A tryptophan stood out at this site, set in a helix with a leucine and a glycine beside it and acidic residues just beyond. It belonged to our target, a bacterial protein containing a HicB-like antitoxin domain, and our binder was a 116-residue nanobody.

The target sequence: MLKDRYSYVAVFSYDEDGICIEFPDLPGCCPCADAGNTDMALKNAKEAMGLHIWGMEQDSETLPSPTPITDISLEPNQVPVLVEVFMPPIRERINNRFVKKTLSLPAWLASKADEDGVNCSKLFQTALMEYLHVKQSK

The starting nanobody: EVQLVESGGGLVQAGGSLRLFCAASGFTSSKYRNAWLRQAPGKRREWVALIFSNGVTYYADSVKDRFTISRDNAKNTVSLQMNSLKPEDTAIYFCARFLGNGRVLWGQGTQVTVSS

The predicted pose of the binder on its target:
């Protein structure tokens, strides 16, 4: 079974020109944000981490053990930030594919939907998202 | 031993286009994910575009709808088509290939300069 939650330390480097983010345990995962915009930096770190983990899952790589936050060496302009990602919505968004589902309906209801021009696929997606309490990922 | 080599960089006017290429020496593979990253003067490296092993692509918001990453299976190359270029796209562009066991293979980079 794939693990659904991961936490890794990100190092945020604050410079005059922006905030650069590096994950010591995830080489190559290096998003950035505009200078002074810590909210966006955190959002970008979370998104980039999720994409990176998705790629590792698709390539059948073993996810590394997280480096403890207290073991991270920092420069004066750097802060450590523990980032957690919940993978299931990310996996679904990155797949971004439609899947066909065959459903059975009473004949009168199917006929009525056809007559009224109902977009059954869209209606079903909306109802399912509401039932599961999920939203489209960013 | 194994290297990625970027090409296609250069000087271009704002609004123009360039196509970058990334070729691997000594590798035969259809399963690695690849990325383009860039480093502007005085900044750290940032990701630009990803192509996963299954062909799905993803882009940084700053380049979405202007840049296109693609893979040529026959040539084992990855390319980045850059349209509607802006001065802020000026950077050294690196390709990266994510190898198993946590290794990342980096190219040497190719300069892209966009003049106003």
């Amino acid at each position: 079974m794939l693990k659904d939650r991961y936490s890794y330390v990100a190092v945020f480097s604050y410079d005059e020109d922006g905030i650069c983010i590096e994950f010591p345990d995830l080489p190559g995962c290096c998003p950035c944000a505009d200078a002074g915009n810590t909210d966006m930096a955190l959002k970008n770190a979370k998104e980039a981490m999720g994409l990176h983990i998705w790629g590792m899952e698709q390539d059948s790589e073993t996810l590394p053990s997280p480096t403890p936050i207290t073991d991270i060496s920092l420069e004066p302009n750097q802060v450590p930030v523990l980032v957690e990602v919940f993978m299931p919505p990310i996996r679904e968004r990155i797949n971004n594919r439609f899947v066909k589902k065959t459903l059975s309906l009473p004949a009168w209801l199917a006929s009525k939907a056809d007559e009224d021009g109902v977009n059954c696929s869209k209606l079903f997606q909306t109802a399912l998202m509401e039932y599961l309490h999920v939203k489209q990922s960013k | 031993e194994v290297q990625l080599v970027e090409s296609g960089g250069g000087l271009v006017q704002a609004g123009g286009s360039l196509r970058l290429f990334c070729a691997a020496s000594g590798f035969t593979s259809s399963k690695y994910r690849n990325a383009w990253l860039r480093q502007a003067p005085g900044k750290r490296r940032e990701w630009v575009a990803l192509i996963f092993s299954n062909g799905v692509t993803y882009y940084a918001d700053s380049v979405k709808d202007r840049f296109t990453i693609s893979r040529d299976n026959a040539k084992n190359t990855v390319s980045l088509q850059m349209n509607s270029l802006k001065p802020e796209d000026t950077a050294i562009y690196f390709c990266a290939r994510f190898l198993g066991n946590g290794r990342v293979l980096w190219g040497q980079g190719t300069q892209v300069t966009v003049s106003s």

Numbering runs sequentially along each chain, not by an antibody scheme. Every structure and every change in binding here was computed rather than measured.

At the outset, the nanobody's CDR2 lay against the target helix bearing Leu51, Trp54 and Gly55, while Arg33 of CDR1 formed salt bridges with target Asp59 and Glu61. CDR3 and the framework met the target loop around Gly28 and Cys30.

## Round 1: binder position 54

For p.Asn54Phe, the predicted call was worse. This CDR2 asparagine had no steady partner, and the phenylalanine reached target Trp54. But binder Ser53 lost its hydrogen bond to target Asp59, and binder Val56 left target Ile94. Those losses may have outweighed the new aromatic contact.

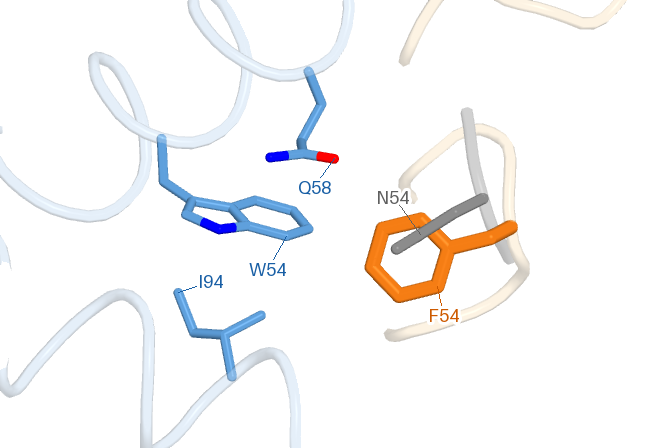
Here is p.Asn54Phe, with the old side chain in gray, the new one in orange, and target Trp54, Gln58 and Ile94 in blue. Only one of the repeated predictions is pictured each time, with dashes for its possible hydrogen bonds; only those that persist from model to model count as bonds in the text.

## Round 2: binder position 50

The mutation p.Leu50Phe made predicted binding weaker. The CDR2 leucine had only grazed target Leu51, and the ring only grazed target Gly28. Binder Lys43 gained a salt bridge to target Asp17, but Ser53 again lost its bond to the target, so the extra bulk seemed to disturb CDR2 for little return.

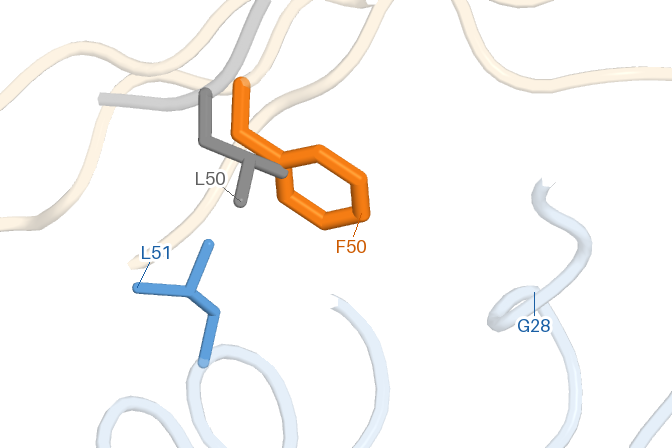
The view shows p.Leu50Phe with target Gly28 and Leu51.

## Round 3: binder positions 52 and 56

Next we evaluated p.Phe52Tyr + p.Val56Tyr, and the result was predicted to bind about as tightly as the best design so far. Within CDR2, Tyr52 kept target Trp54 and Gly55 but gave up Leu51, while Tyr56 added target Trp54 to the valine's contact with Ile94. A loss and a gain may have cancelled, though this pair alone could not tell us.

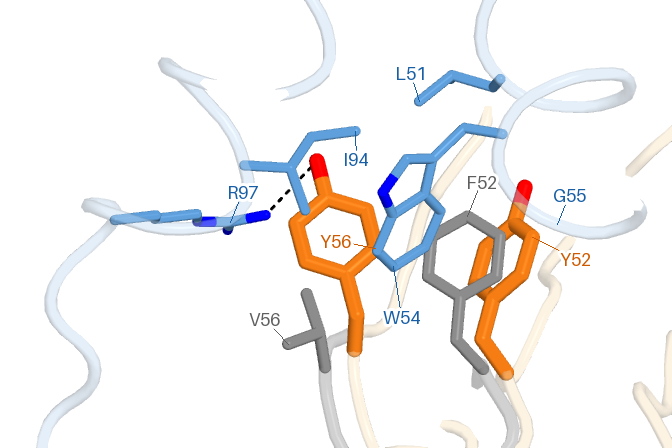
Both p.Phe52Tyr and p.Val56Tyr appear with target Leu51, Trp54, Gly55 and Ile94.

## Round 4: binder position 52

When p.Phe52Gln was modeled, the complex was greatly destabilized. The phenylalanine had covered target Leu51, Trp54 and Gly55; with glutamine, the nanobody could not be placed reliably. A glycine leaves a flat opening on a helix, which a ring probably covered far better than a flexible, polar amide could.

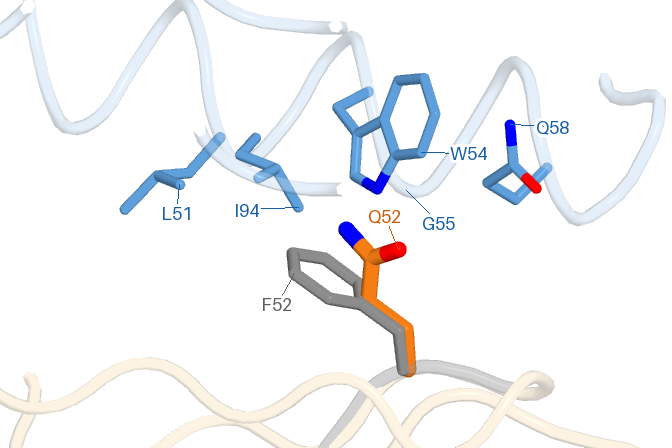
The p.Phe52Gln variant is laid onto the earlier design's pose, near target Leu51, Trp54 and Gly55.

## Round 5: binder position 52

For p.Phe52Tyr alone, the computed call was far worse. Again no trustworthy arrangement emerged, so there were no new contacts to inspect. Tyrosine adds only a hydroxyl, which perhaps found neither room nor a partner there. In round 3, Tyr56 had apparently compensated for it.

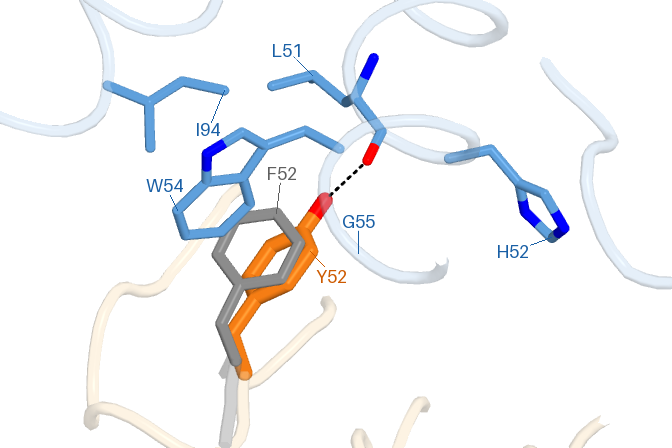
Here p.Phe52Tyr is drawn with target Leu51, His52, Trp54 and Gly55.

## Round 6: binder position 56

On its own, p.Val56Tyr made predicted binding stronger. Valine had reached only target Ile94, whereas tyrosine also lay against Trp54 and Arg97, and framework Leu37 picked up target Cys30. The longer aromatic side chain plausibly spanned a gap that valine could not. This mutation was carried forward.

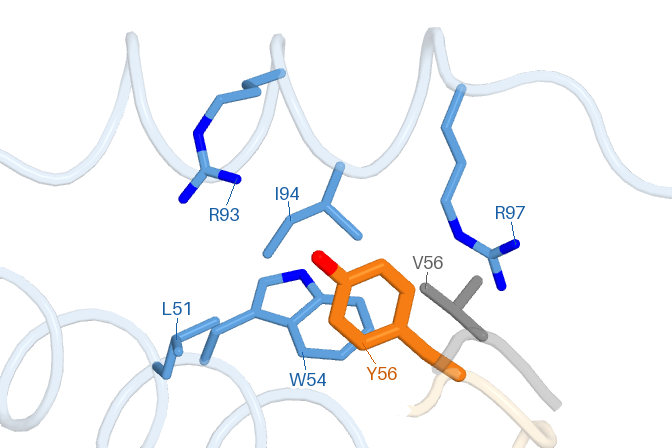
Target Leu51, Trp54, Ile94 and Arg97 are shown around p.Val56Tyr.

## Round 7: binder positions 52 and 55

The pair under evaluation was p.Phe52Leu + p.Gly55Leu, and it gave a looser predicted binder than the best design so far. Leu52 held target Trp54 but lost Leu51 and Gly55, and the binder's new Leu55 merely brushed target Val99 and Lys101. Target Trp54 also traded binder Tyr56 for Asn54. Poorer coverage of the helix was a likely cost, but neither mutation was tested separately.

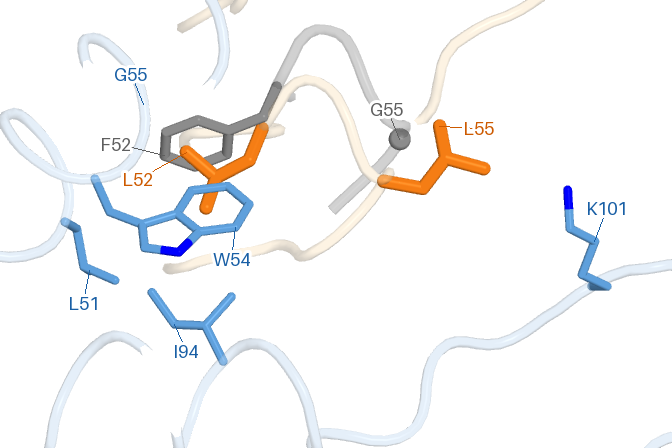
This is p.Phe52Leu + p.Gly55Leu with target Leu51, Trp54, Gly55 and Lys101.

## Round 8: binder position 52

Modeling p.Phe52Trp left the complex much less stable. Tryptophan touched the same target residues as phenylalanine, Leu51, Trp54 and Gly55, so the contacts did not explain the drop. The larger ring system may simply have fitted badly.

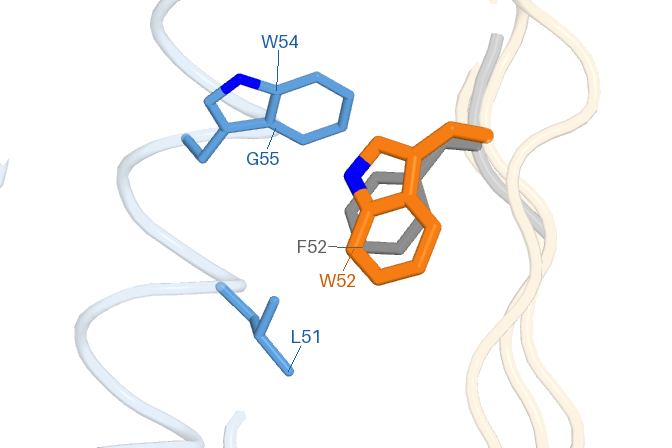
The close-up shows p.Phe52Trp beside target Leu51, Trp54 and Gly55.

## Round 9: binder positions 57 and 58

For p.Thr57Leu + p.Tyr58Trp, the predicted call was better. Position 57 of CDR2 had no steady target contact before or after. Tyr58 had by then been lying against target Glu47 and Leu51; Trp58 kept only Leu51, which binder Tyr56 now reached too. A snugger hydrophobic cluster around that leucine was one possible reason. The credit belonged to the pair, and both were kept.

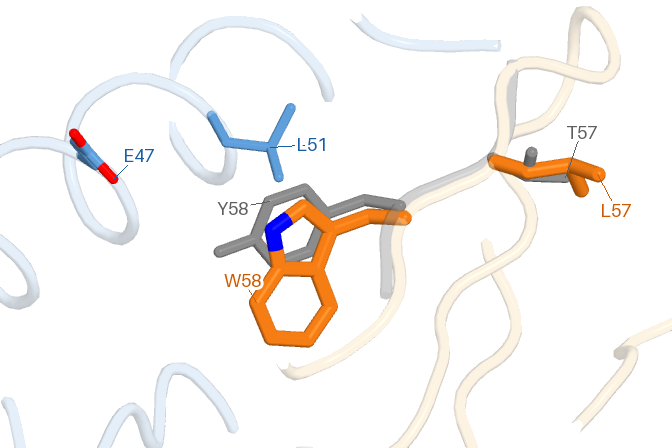
Here p.Thr57Leu + p.Tyr58Trp appears with target Glu47 and Leu51.

## Round 10: binder position 52

The mutation p.Phe52Val made computed binding far weaker. Of the ring's target partners, valine retained only Trp54. Binder Leu50 now met target Leu51, but binder Arg33 lost its hydrogen bond to the target's Gly55 backbone and its contact with Met56. Smaller, larger and more polar replacements had all fared poorly, suggesting a need for phenylalanine's particular shape and nonpolar surface.

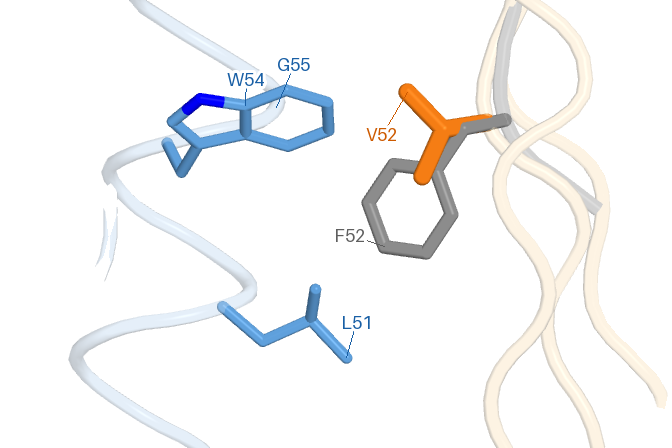
Target Leu51, Trp54 and Gly55 are drawn next to p.Phe52Val.

## Round 11: binder position 98

Then it was p.Phe98Val under evaluation, and the nanobody was predicted to bind far more loosely than the best design so far. This CDR3 ring had rested on both target Gly28, in a loop, and His52, in the helix. Valine held neither, presumably being too short, and framework Arg44 lost its salt bridge to target Glu75.

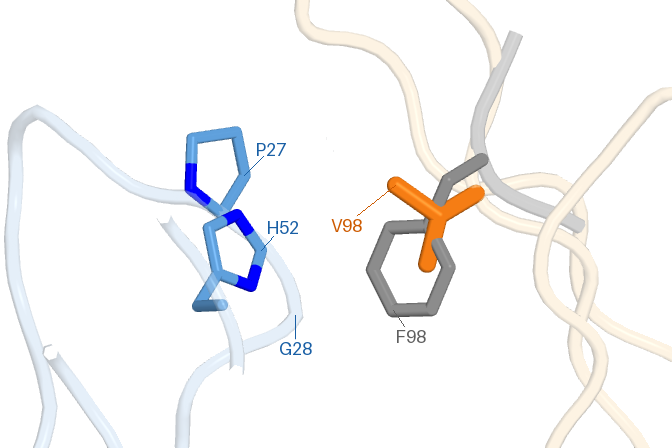
The view shows p.Phe98Val with target Pro27, Gly28 and His52.

## Round 12: binder position 102

When p.Gly102Asn was modeled, the complex was stabilized. The CDR3 glycine had scarcely reached target Pro27. Asparagine settled against target Pro27, Met56 and Pro64, hydrogen-bonded to the backbone of Asp25, and bonded to Glu61 through its own backbone. Binder Arg33 also gained packing with target Asp59. Loops often leave backbone groups free, which probably suited a small amide. Asn102 was carried forward.

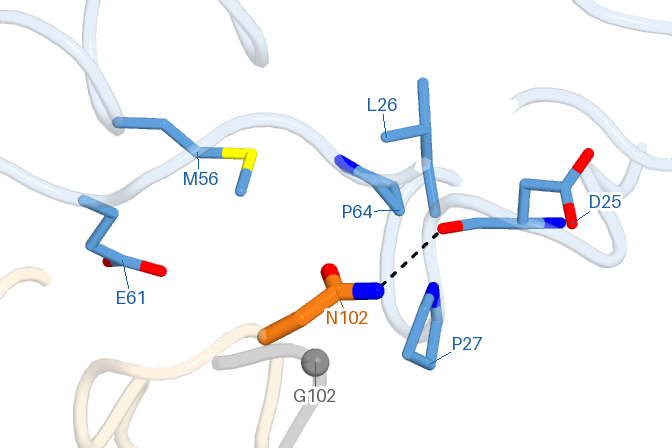
Here is p.Gly102Asn among target Asp25, Pro27, Met56, Glu61 and Pro64.

## Round 13: binder position 101

For p.Asn101His, the predicted call was no real difference. This CDR3 asparagine's backbone had hydrogen-bonded to target Glu61, which histidine only skimmed. That bond apparently contributed little, and Asn101 stayed.

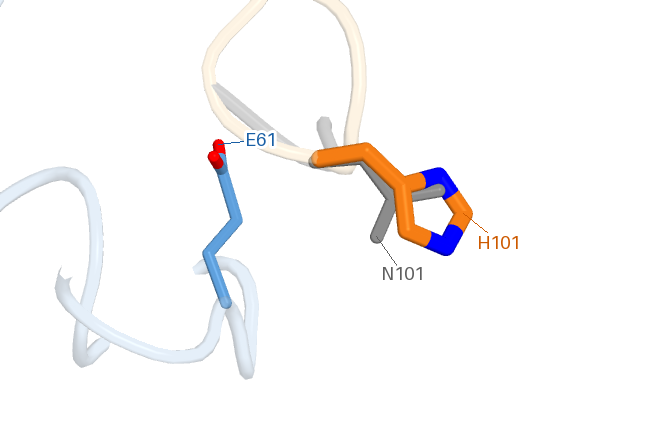
Target Glu61 is shown with p.Asn101His.

## Round 14: binder positions 31 and 101

Together, p.Lys31Asn + p.Asn101Gly left predicted binding about the same. Position 31, in CDR1, had no lasting target contact with either side chain. Gly101 made only glancing contact with target Glu61, and binder Arg33 lost its packing against target Asp59. Neither mutation was kept.

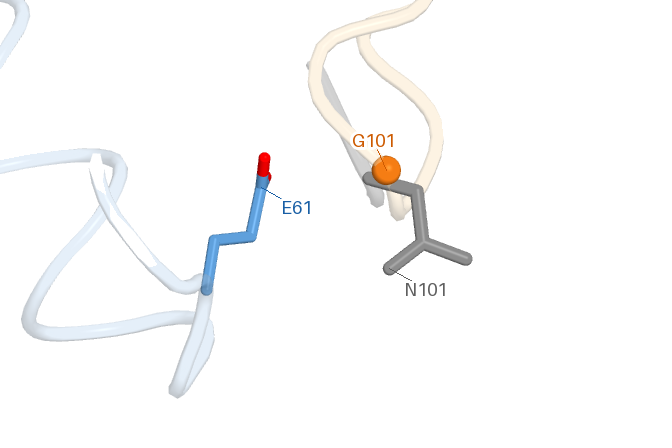
The p.Asn101Gly half of the pair appears beside target Glu61.

## Round 15: binder position 101

Evaluated alone, p.Asn101Gly gave a binder expected to be about as tight as the best design so far. The backbone hydrogen bonds from binder positions 101 and 102 to target Glu61 both disappeared, hinting that the benefit of Asn102 came mostly from its side chain. The design stayed unchanged.

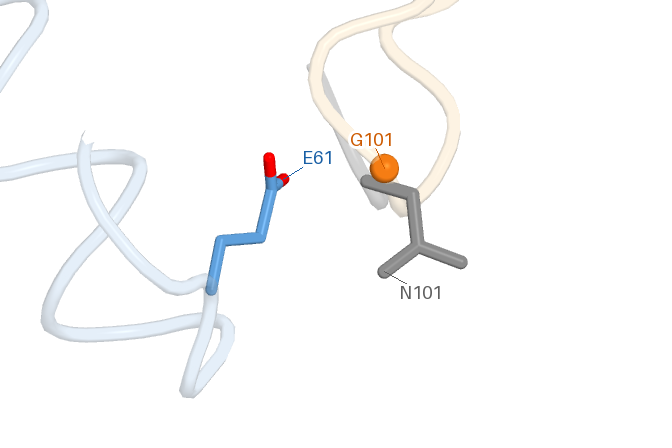
The single mutation p.Asn101Gly is drawn with target Glu61.

## Round 16: binder positions 56 and 100

With p.Tyr56Ile + p.Gly100Ile modeled, the complex was strongly destabilized. Tyr56 had spanned target Leu51, Trp54 and Ile94, and isoleucine kept only Trp54. In CDR3, position 100 grazed target Glu61 either way, while binder Arg33 lost packing against target Asp59. Losing the tyrosine was a likely cause, given round 6, but replacing a flexible glycine could also have hurt.

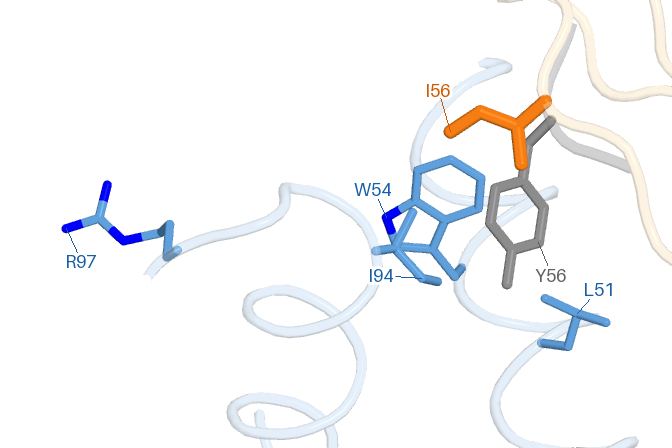
Here p.Tyr56Ile is shown with target Leu51, Trp54, Ile94 and Arg97.

## The design and its lessons

The overall best design came from round 12. It carried p.Val56Tyr + p.Thr57Leu + p.Tyr58Trp + p.Gly102Asn and was predicted, with a confidently modeled interface, to bind far better than the starting nanobody.

Its sequence: EVQLVESGGGLVQAGGSLRLFCAASGFTSSKYRNAWLRQAPGKRREWVALIFSNGYLWYADSVKDRFTISRDNAKNTVSLQMNSLKPEDTAIYFCARFLGNNRVLWGQGTQVTVSS

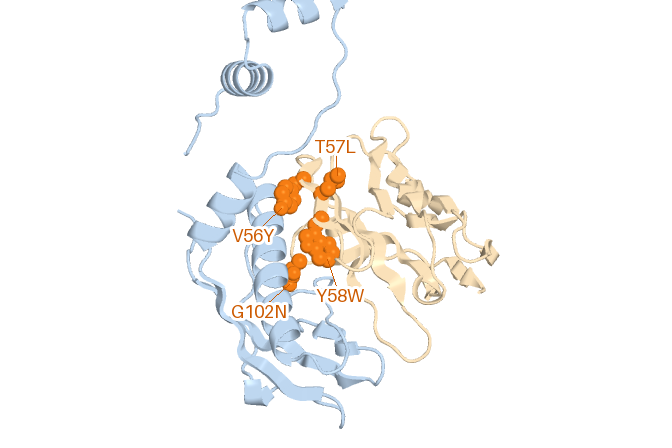
The whole final complex shows the target in pale blue, the binder in pale orange, and the side chains changed from the start as orange spheres.

So what did this target want? The predictions favored aromatic cover for the helix bearing its Leu51, His52, Trp54 and Gly55. On the binder, that meant phenylalanine at 52 and 98, tyrosine at 56, and tryptophan at 58, tested only together with leucine at 57. They also favored asparagine at binder position 102, within reach of the target's loop backbone. Binder Arg33 and Arg44 paired with acidic target residues, and Trp47 lay along the target's Cys30 loop, though none of these was mutated. Binder position 101 tolerated both replacements tried.

The models argued against replacing binder Phe52, even with another aromatic, and against shortening Phe98 or Tyr56. They also disfavored phenylalanine at binder positions 50 and 54, where the added bulk came with the loss of the hydrogen bond from binder Ser53 to target Asp59.